Researcher: The target is an FCP1 homology domain-containing protein: MNEAVGVCYCDFDGCLHDDAVFWHPRRGIYIGTPGRTLFEWMPILEDLLAPHPRVSLVLSTSWVRMRDFQFAKRKLSPSLQERVIGATFHNRAMRKDEFDNMTRGQQILADVERRSPKNWFAIDNDNSGWPAHLKEHLVLTQDHLGLSEPRVQDEVEKILGTWLQTSAKATSES

The starting minibinder is: MSKKKKLKILLELLEKGEEYEIPFNPKGAEEVLRKIIIKAYENGLISEEEKEEMLKFVKKYLS

Co-folded model of the target and the binder:
């Protein structure tokens, strides 16, 4: 397997579908916003990543914390599942209450420190705990639009395009 | 009370209150589940001792 050119930290709620995600014993997991469905914006992520086979995914979603890694991973399409290399929540390395008391930015940055990716960005609707000097790594979505918003799509394409240019330049010099 | 019994009581309370919307994140779920448990106690459905045990269970299980 080729080394990843970079990592996309991917949230579910407010990114791949609407943020109003709930649970009930009779309904399971559902979206409370009329007309919205789970993962309806996932094909957009598939299309954005398709030109970039060496981009890996790390799950930055409460679904890992609420259930487990395999449960969350299995909700993704097969092509996206192949990209997944981990999650920000590690039940072996951290306690649930410790993780829950971290801001979203702290959760993501702790994984960045552990993983030391060459390049990275996050898609997330939650900007809490993001240092100002790292805000350019955050593609901030709106709760009810997520990846469906053209501005968000353009920002992701721009970041990935920059990584491709840097990678292609390094290869041509060798 | 065993973990199984606490879960059973909680599920029964949720099934009777179909209008409850439990956010699918740790802090949101804990907040709503706490309200459900406290209201069940206030309505005489569980004892004060059961209320305290269930509140501790929700905190430990979800957070």
């Amino acid at each position: 397997m080729n080394e990843a050119v970079g990592v996309c930290y991917c949230d579910f709620d407010g990114c791949l579908h609407d943020d109003a995600v709930f649970w009930h014993p009779r309904r399971g997991i559902y979206i409370g916003t009329p007309g919205r469905t789970l993962f309806e914006w996932m094909p957009i992520l598939e299309d954005l990543l398709a030109p970039h086979p060496r981009v890996s995914l790390v799950l930055s979603t409460s679904w890992v914390r609420m259930r487990d890694f395999q449960f969350a991973k299995r909700k993704l399409s097969p092509s996206l599942q192949e990209r997944v290399i981990g999650a920000t929540f590690h039940n072996r390395a951290m306690r649930k209450d410790e993780f829950d008391n971290m801001t979203r930015g702290q959760q993501i940055l702790a994984d960045v420190e552990r993983r030391s990716p060459k390049n990275w960005f996050a898609i997330d609707n939650d900007n809490s705990g993001w240092p100002a000097h790292l805000k350019e790594h955050l593609v901030l979505t709106q709760d009810h639009l997520g990846l469906s918003e053209p501005r968000v799509q353009d920002e992701v394409e721009k970041i990935l395009g920059t990584w491709l240019q840097t990678s292609a330049k390094a290869t041509s010099e060798s | 009370m065993s973990k199984k019994k606490k879960l059973k009581i909680l599920l029964e309370l949720l099934e009777k209150g179909e209008e409850y919307e439990i956010p699918f994140n740790p802090k949101g779920a804990e907040e709503v589940l706490r309200k459900i448990i406290i209201k069940a106690y206030e309505n005489g459905l569980i004892s004060e001792e059961e209320k305290e045990e269930m509140l501790k269970f929700v905190k430990k299980y979800l957070s």

Modeller: All structures and binding effects here are computed predictions, not laboratory measurements.

Researcher: What do p.Glu15Phe, p.Glu21Gln, p.Pro26Asp and p.Val32Phe do to the binder?

Modeller: Predicted affinity decreases sharply, and no reliable complex emerges. Pro26 originally rests against the target's Arg65, Met66 and Asp100. Aspartate might repel Asp100, but the mutations cannot be separated.

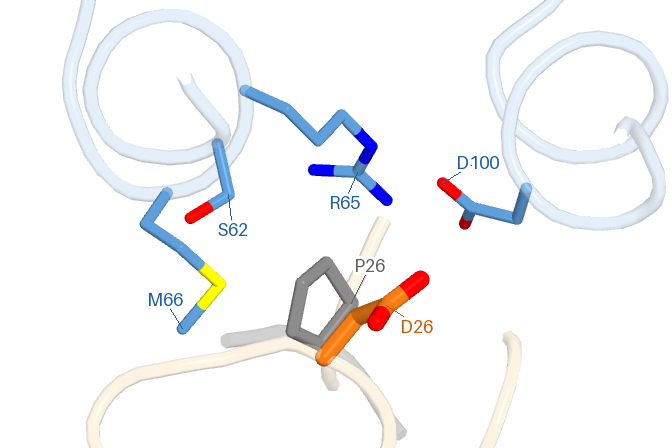
Binder p.Pro26Asp by target Arg65, Met66 and Asp100, with old side chains gray, new ones orange and target residues blue. In every panel, a dashed line is a polar contact in that particular model; the discussion ignores those that don't recur across predictions.

Researcher: And p.Leu14Ala, p.Glu18Lys, p.Glu21Gln and p.Pro23Lys?

Modeller: That design is far inferior by the score. Ala14 gives up leucine's contacts with target Trp23, His24 and Pro25, and the charge reversal at 18 removes a salt bridge to target Arg26. Lys23 pairs with target Asp19 and Gln21 hydrogen-bonds to target Tyr30, apparently without compensating.

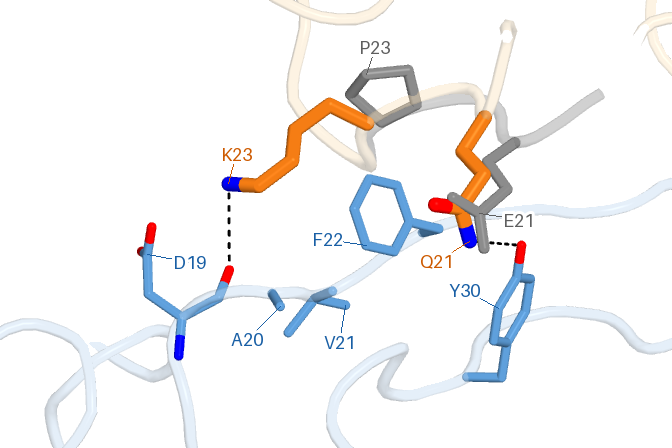
Binder p.Pro23Lys and p.Glu21Gln near target Asp19, Phe22 and Tyr30.

Researcher: How about p.Leu14Val, p.Phe24Tyr, p.Asn25Asp and p.Ser63Asn?

Modeller: Predicted affinity increases, making this the working design. Tyr24 keeps phenylalanine's place among target Val21, Phe22, Ile29, Trp63 and Met66, trading Arg67 for Trp23, so this largely hydrophobic pocket seems to accept either ring. Binder Glu21 gains a hydrogen bond to target Tyr30. Val14 retains only target Pro25, and positions 25 and 63 stay peripheral. No single mutation can take the credit.

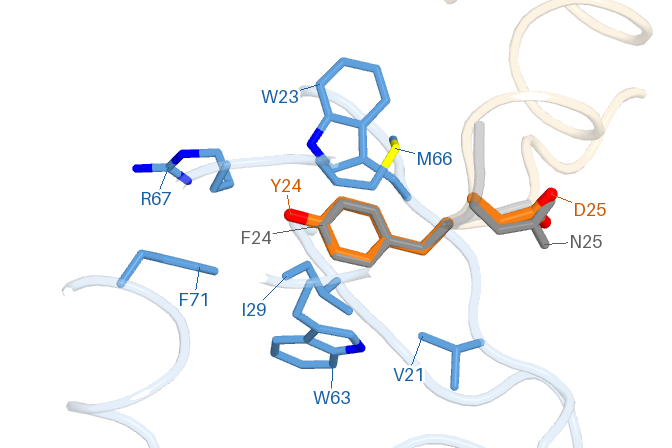
Binder p.Phe24Tyr and p.Asn25Asp with target Val21, Trp23, Ile29, Trp63 and Met66.

Researcher: What follows from p.Glu21Ser, p.Ile22Thr, p.Pro26Val and p.Leu62Phe?

Modeller: Predicted affinity is much lower. Ser21 shifts from target Phe22 to His24, Val26 misses target Asp100, and Tyr24 loses its backbone hydrogen bond to target Ser62. Thr22 and Phe62 preserve their backbone bonds, though threonine puts a polar group against target Trp23, which may be costly.

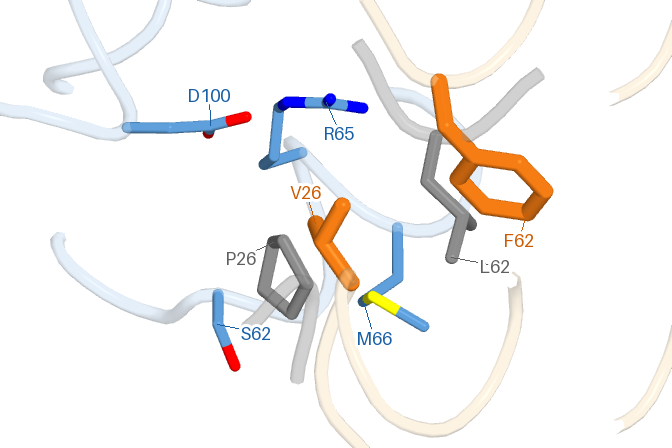
Binder p.Pro26Val and p.Leu62Phe near target Arg65, Met66 and Asp100.

Researcher: What about p.Ile22Thr with p.Lys27Tyr?

Modeller: The design is greatly inferior by the score, with no dependable placement. Ile22 offered target Trp23 a hydrophobic surface, and Lys27 put a positive charge beside target Asp100. Either loss could matter.

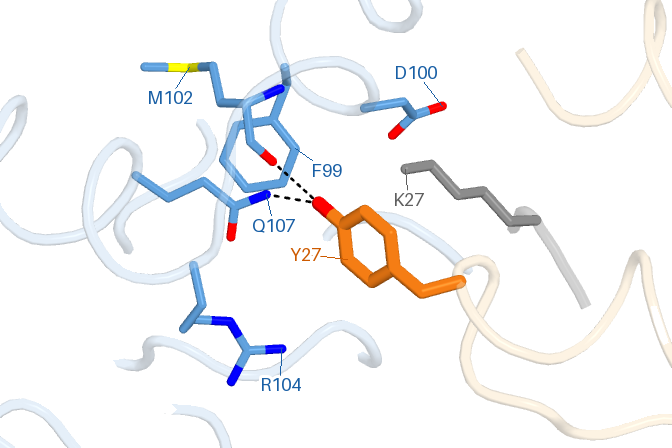
Binder p.Lys27Tyr near target Phe99, Asp100 and Arg104.

Researcher: And p.Glu15Asp with p.Tyr61Glu?

Modeller: Predicted affinity is about the same, so the working design stands. The shorter acid at 15 still forms a salt bridge with target Arg26, and position 61 loses only a glancing contact with target Lys96.

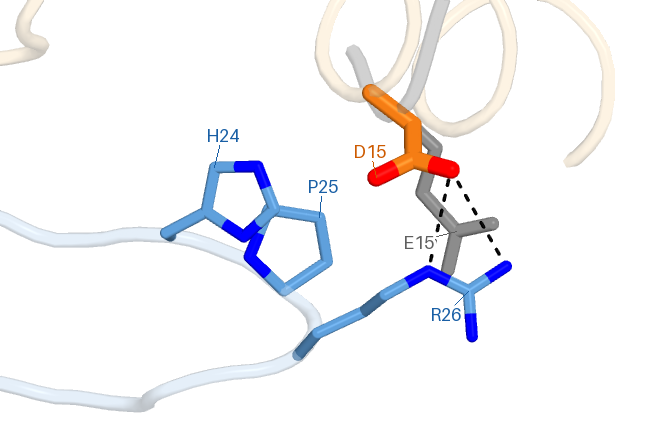
Binder p.Glu15Asp beside target His24, Pro25 and Arg26.

Researcher: How do p.Ile22Met, p.Asn43Ala, p.Leu62Met and p.Asn63Ser fare?

Modeller: They are far inferior by the score, which the contacts hardly explain. Met22 still bonds to target Trp23 and Met62 to target Arg65, both through the backbone, while 43 and 63 contribute little. The clearest loss is Glu21's bond to target Tyr30. Flexible methionine may hold the loop less firmly than branched isoleucine.

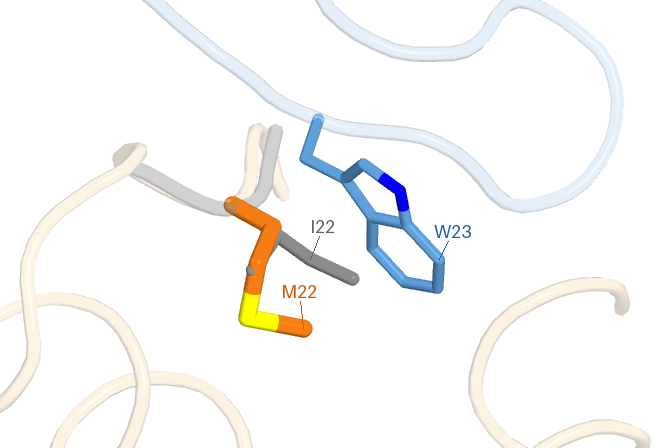
Binder p.Ile22Met against target Trp23.

Researcher: What happens with p.Tyr24Ser and p.Asp25Phe?

Modeller: Predicted affinity decreases steeply, and the binding position becomes uncertain. Serine is too small to fill the tyrosine's pocket, the likeliest cause. The new ring at 25, where aspartate only grazed target Ser62 and Met66, seems no substitute.

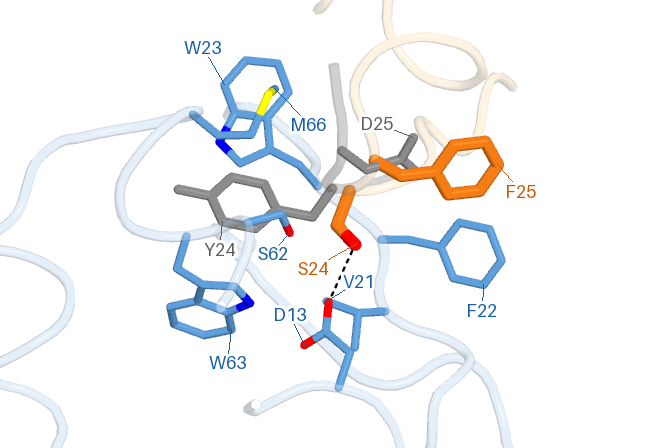
Binder p.Tyr24Ser and p.Asp25Phe near target Val21, Ser62, Trp63 and Met66.

Researcher: And p.Glu15Met, p.Glu21Pro, p.Ile22Val and p.Asp25Asn?

Modeller: By the score they are level with the working design, which stays. Met15 swaps the salt bridge for packing against target Pro25 and Arg26. Pro21 keeps target Phe22 but loses the Tyr30 bond, and Val22 holds target Trp23 as isoleucine does. Nonpolar contact seems able to replace those polar links.

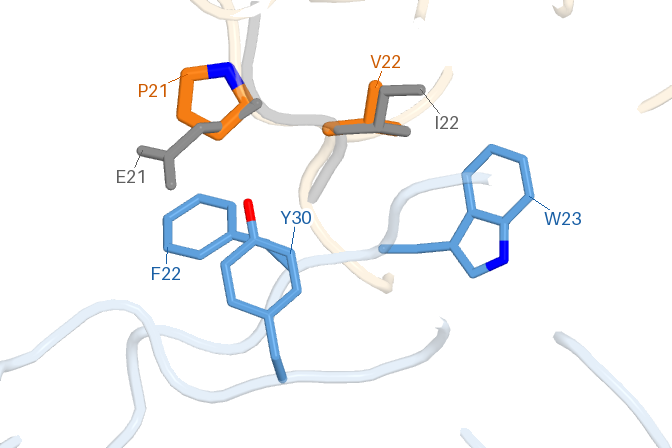
Binder p.Ile22Val and p.Glu21Pro with target Phe22, Trp23 and Tyr30.

Researcher: What do p.Ala29Met and p.Tyr61Met do?

Modeller: Predicted affinity is higher, and both enter the working design. Ala29 scarcely reached target Met66, whereas methionine lies against both Met66 and Trp23. Position 61 still only brushes target Lys96, so filling the hydrophobic gap at 29 is the likelier cause. The gain comes despite Tyr24 losing its bond to target Ser62.

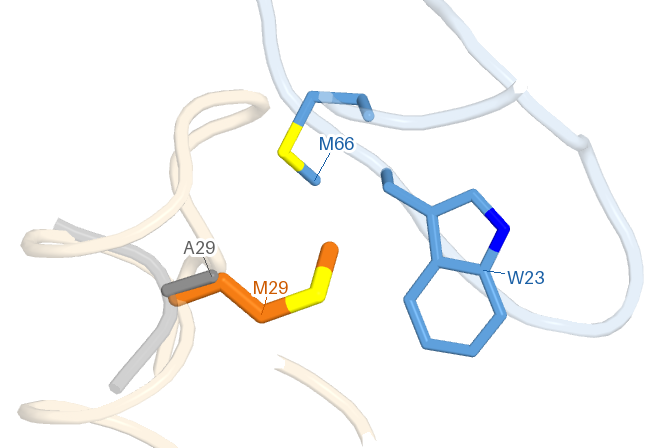
Binder p.Ala29Met with target Trp23 and Met66.

Researcher: How about p.Leu11Phe, p.Val14Ile, p.Pro26Asn and p.Asn63Met?

Modeller: Predicted affinity is essentially unchanged, and none is kept. Phe11 adds target Trp23 to its Pro25 contact, Ile14 stays on Pro25, and Met63 remains marginal. Asn26 exchanges proline's packing for a hydrogen bond to target Asp100. Gains and losses may cancel.

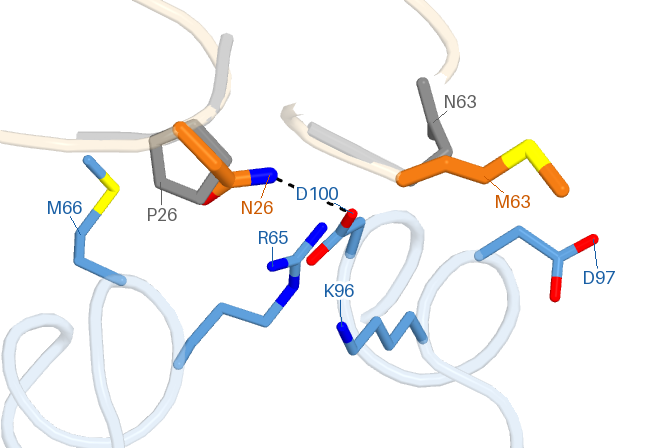
Binder p.Pro26Asn and p.Asn63Met near target Arg65, Lys96 and Asp100.

Researcher: And p.Glu21Ile, p.Pro23Leu, p.Pro26Glu and p.Lys27Arg?

Modeller: Predicted affinity is far lower, without a trustworthy complex to inspect. Both prolines go, perhaps loosening the binding loop, and an acid again lands at 26, near target Asp100. Arginine keeps the charge of Lys27 but might not reproduce its hydrogen bonds to target Asp100 and Asn101.

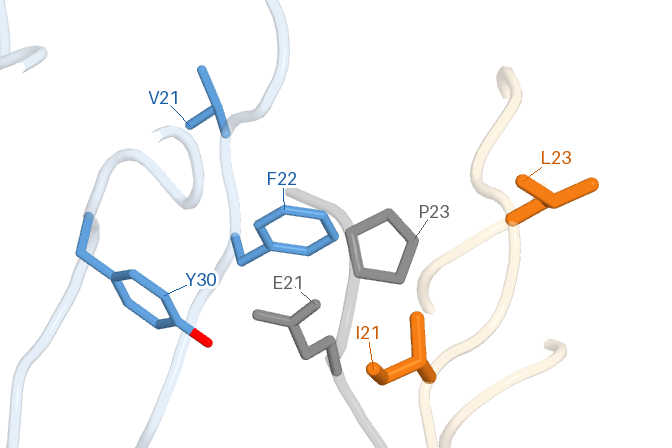
Binder p.Glu21Ile and p.Pro23Leu, overlaid on the earlier pose, near target Val21, Phe22 and Tyr30.

Researcher: What comes of p.Glu15His, p.Glu21Tyr, p.Ile22Met and p.Pro26Asn?

Modeller: The design is markedly inferior by the score and finds no convincing pose. The replaced residues contacted target Arg26, Phe22, Trp23 and Met66, among others. Asn26 is tolerated in an earlier design, while Met22 recurs in a poor one, making it a suspect alongside bulky Tyr21.

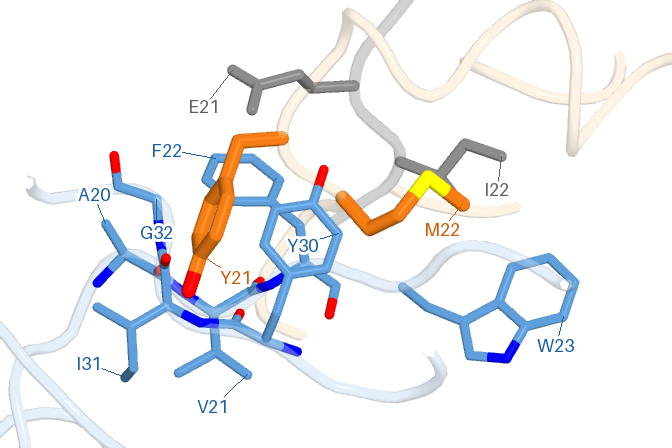
Binder p.Ile22Met and p.Glu21Tyr, overlaid on the earlier pose, near target Phe22, Trp23 and Tyr30.

Researcher: What about just p.Val14Ile and p.Pro23Leu?

Modeller: Predicted affinity decreases. The new residues keep their partners, target Pro25 and Phe22 respectively, but Glu21's bond to target Tyr30 disappears. Since Ile14 also appears in a neutral design, I suspect Leu23: proline's ring may pre-shape the loop for pairing with the target's strand.

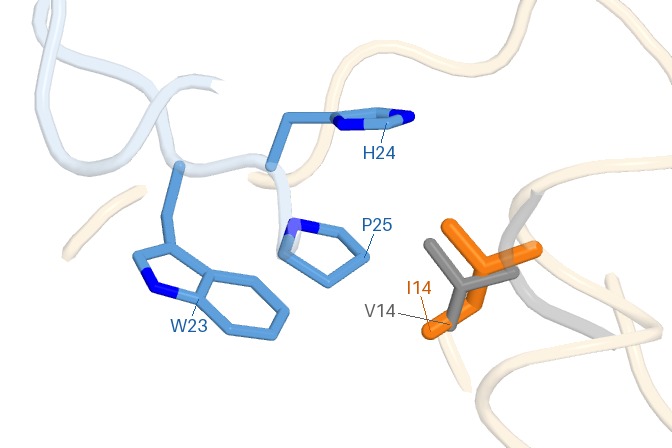
Binder p.Val14Ile beside target Trp23, His24 and Pro25.

Researcher: And p.Glu15Val, p.Glu21Leu, p.Ile22Val and p.Ser47Thr?

Modeller: This is superior by the score and becomes the working design. Val15 rests on target Pro25 instead of pairing with Arg26, and Leu21 covers target Phe22 without the Tyr30 bond. Val22 keeps its backbone pairing with target Trp23, while Thr47 makes no lasting contact. Nonpolar side chains plausibly suit these exposed rings better than glutamates, though no mutation is isolated.

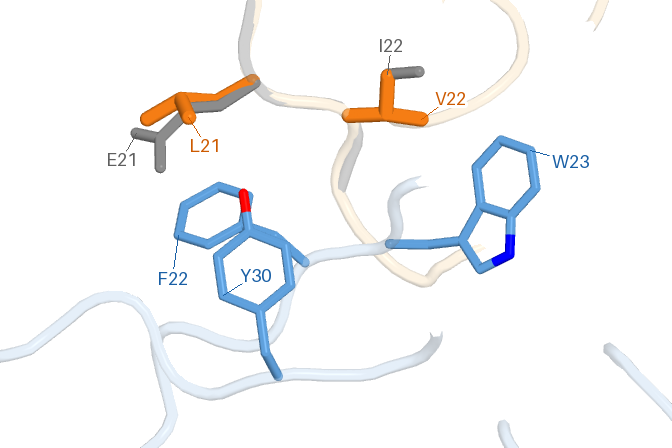
Binder p.Ile22Val and p.Glu21Leu with target Phe22, Trp23 and Tyr30.

Researcher: What do p.Glu18Pro and p.Lys60Glu do?

Modeller: Predicted affinity is lower, so neither is kept. These positions have no stable target contact before or after, yet Lys27 loses its hydrogen bond to the backbone of target Asp100. The effect may be indirect, through the binder's shape or charge.

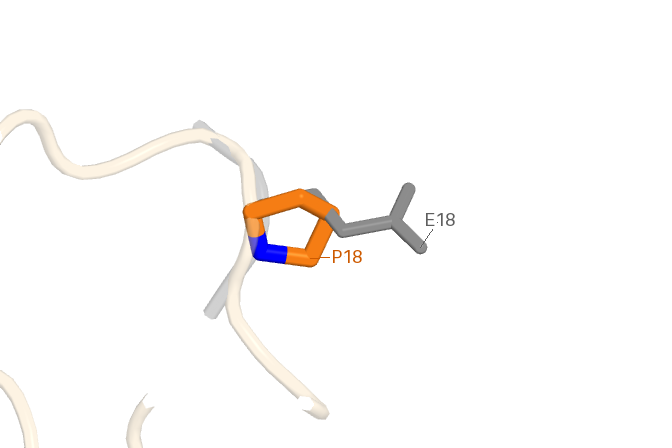
Binder p.Glu18Pro, with no target residue near enough to show.

Researcher: Which design is best overall?

Modeller: The one completed by p.Glu15Val, p.Glu21Leu, p.Ile22Val and p.Ser47Thr, which has a confidently modelled interface and is far superior to the start by the score: MSKKKKLKILLELVVKGEEYLVPYDPKGMEEVLRKIIIKAYENGLITEEEKEEMLKFVKKMLN

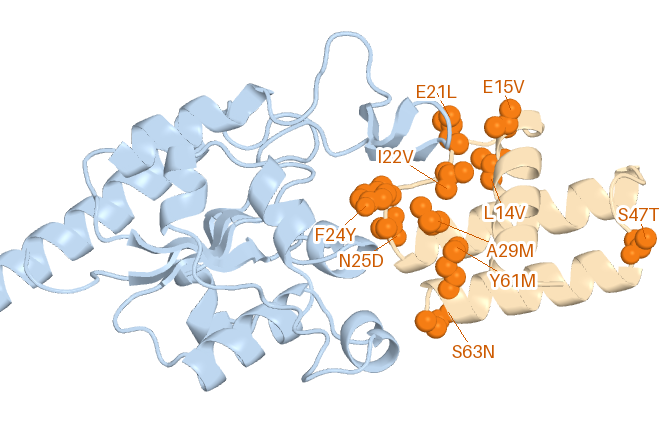
The final complex, with the target pale blue, the binder pale orange and side chains differing from the start as orange spheres.

Researcher: So what does this target want from a binder?

Modeller: The predictions favor a loop whose residues 22 and 24 pair through the backbone with target Trp23 and Val21. Position 24 wants an aromatic ring for the pocket by target Ile29, Trp63 and Met66, position 22 valine or isoleucine, and position 23 proline.

Around that loop they favor hydrophobic cover: Leu21 on target Phe22, Leu11, Val14 and Val15 around target Pro25, and Met29 against target Trp23 and Met66. Pro26 and Lys27 meet target Asp100, and the backbone of Leu62 bonds to target Arg65. Links to target Arg26 and Tyr30 appear dispensable.

They disfavor a small residue at 24, threonine or methionine at 22, acids at 26 and replacing Pro23 or Lys27, although each warning comes from mutations made in combination.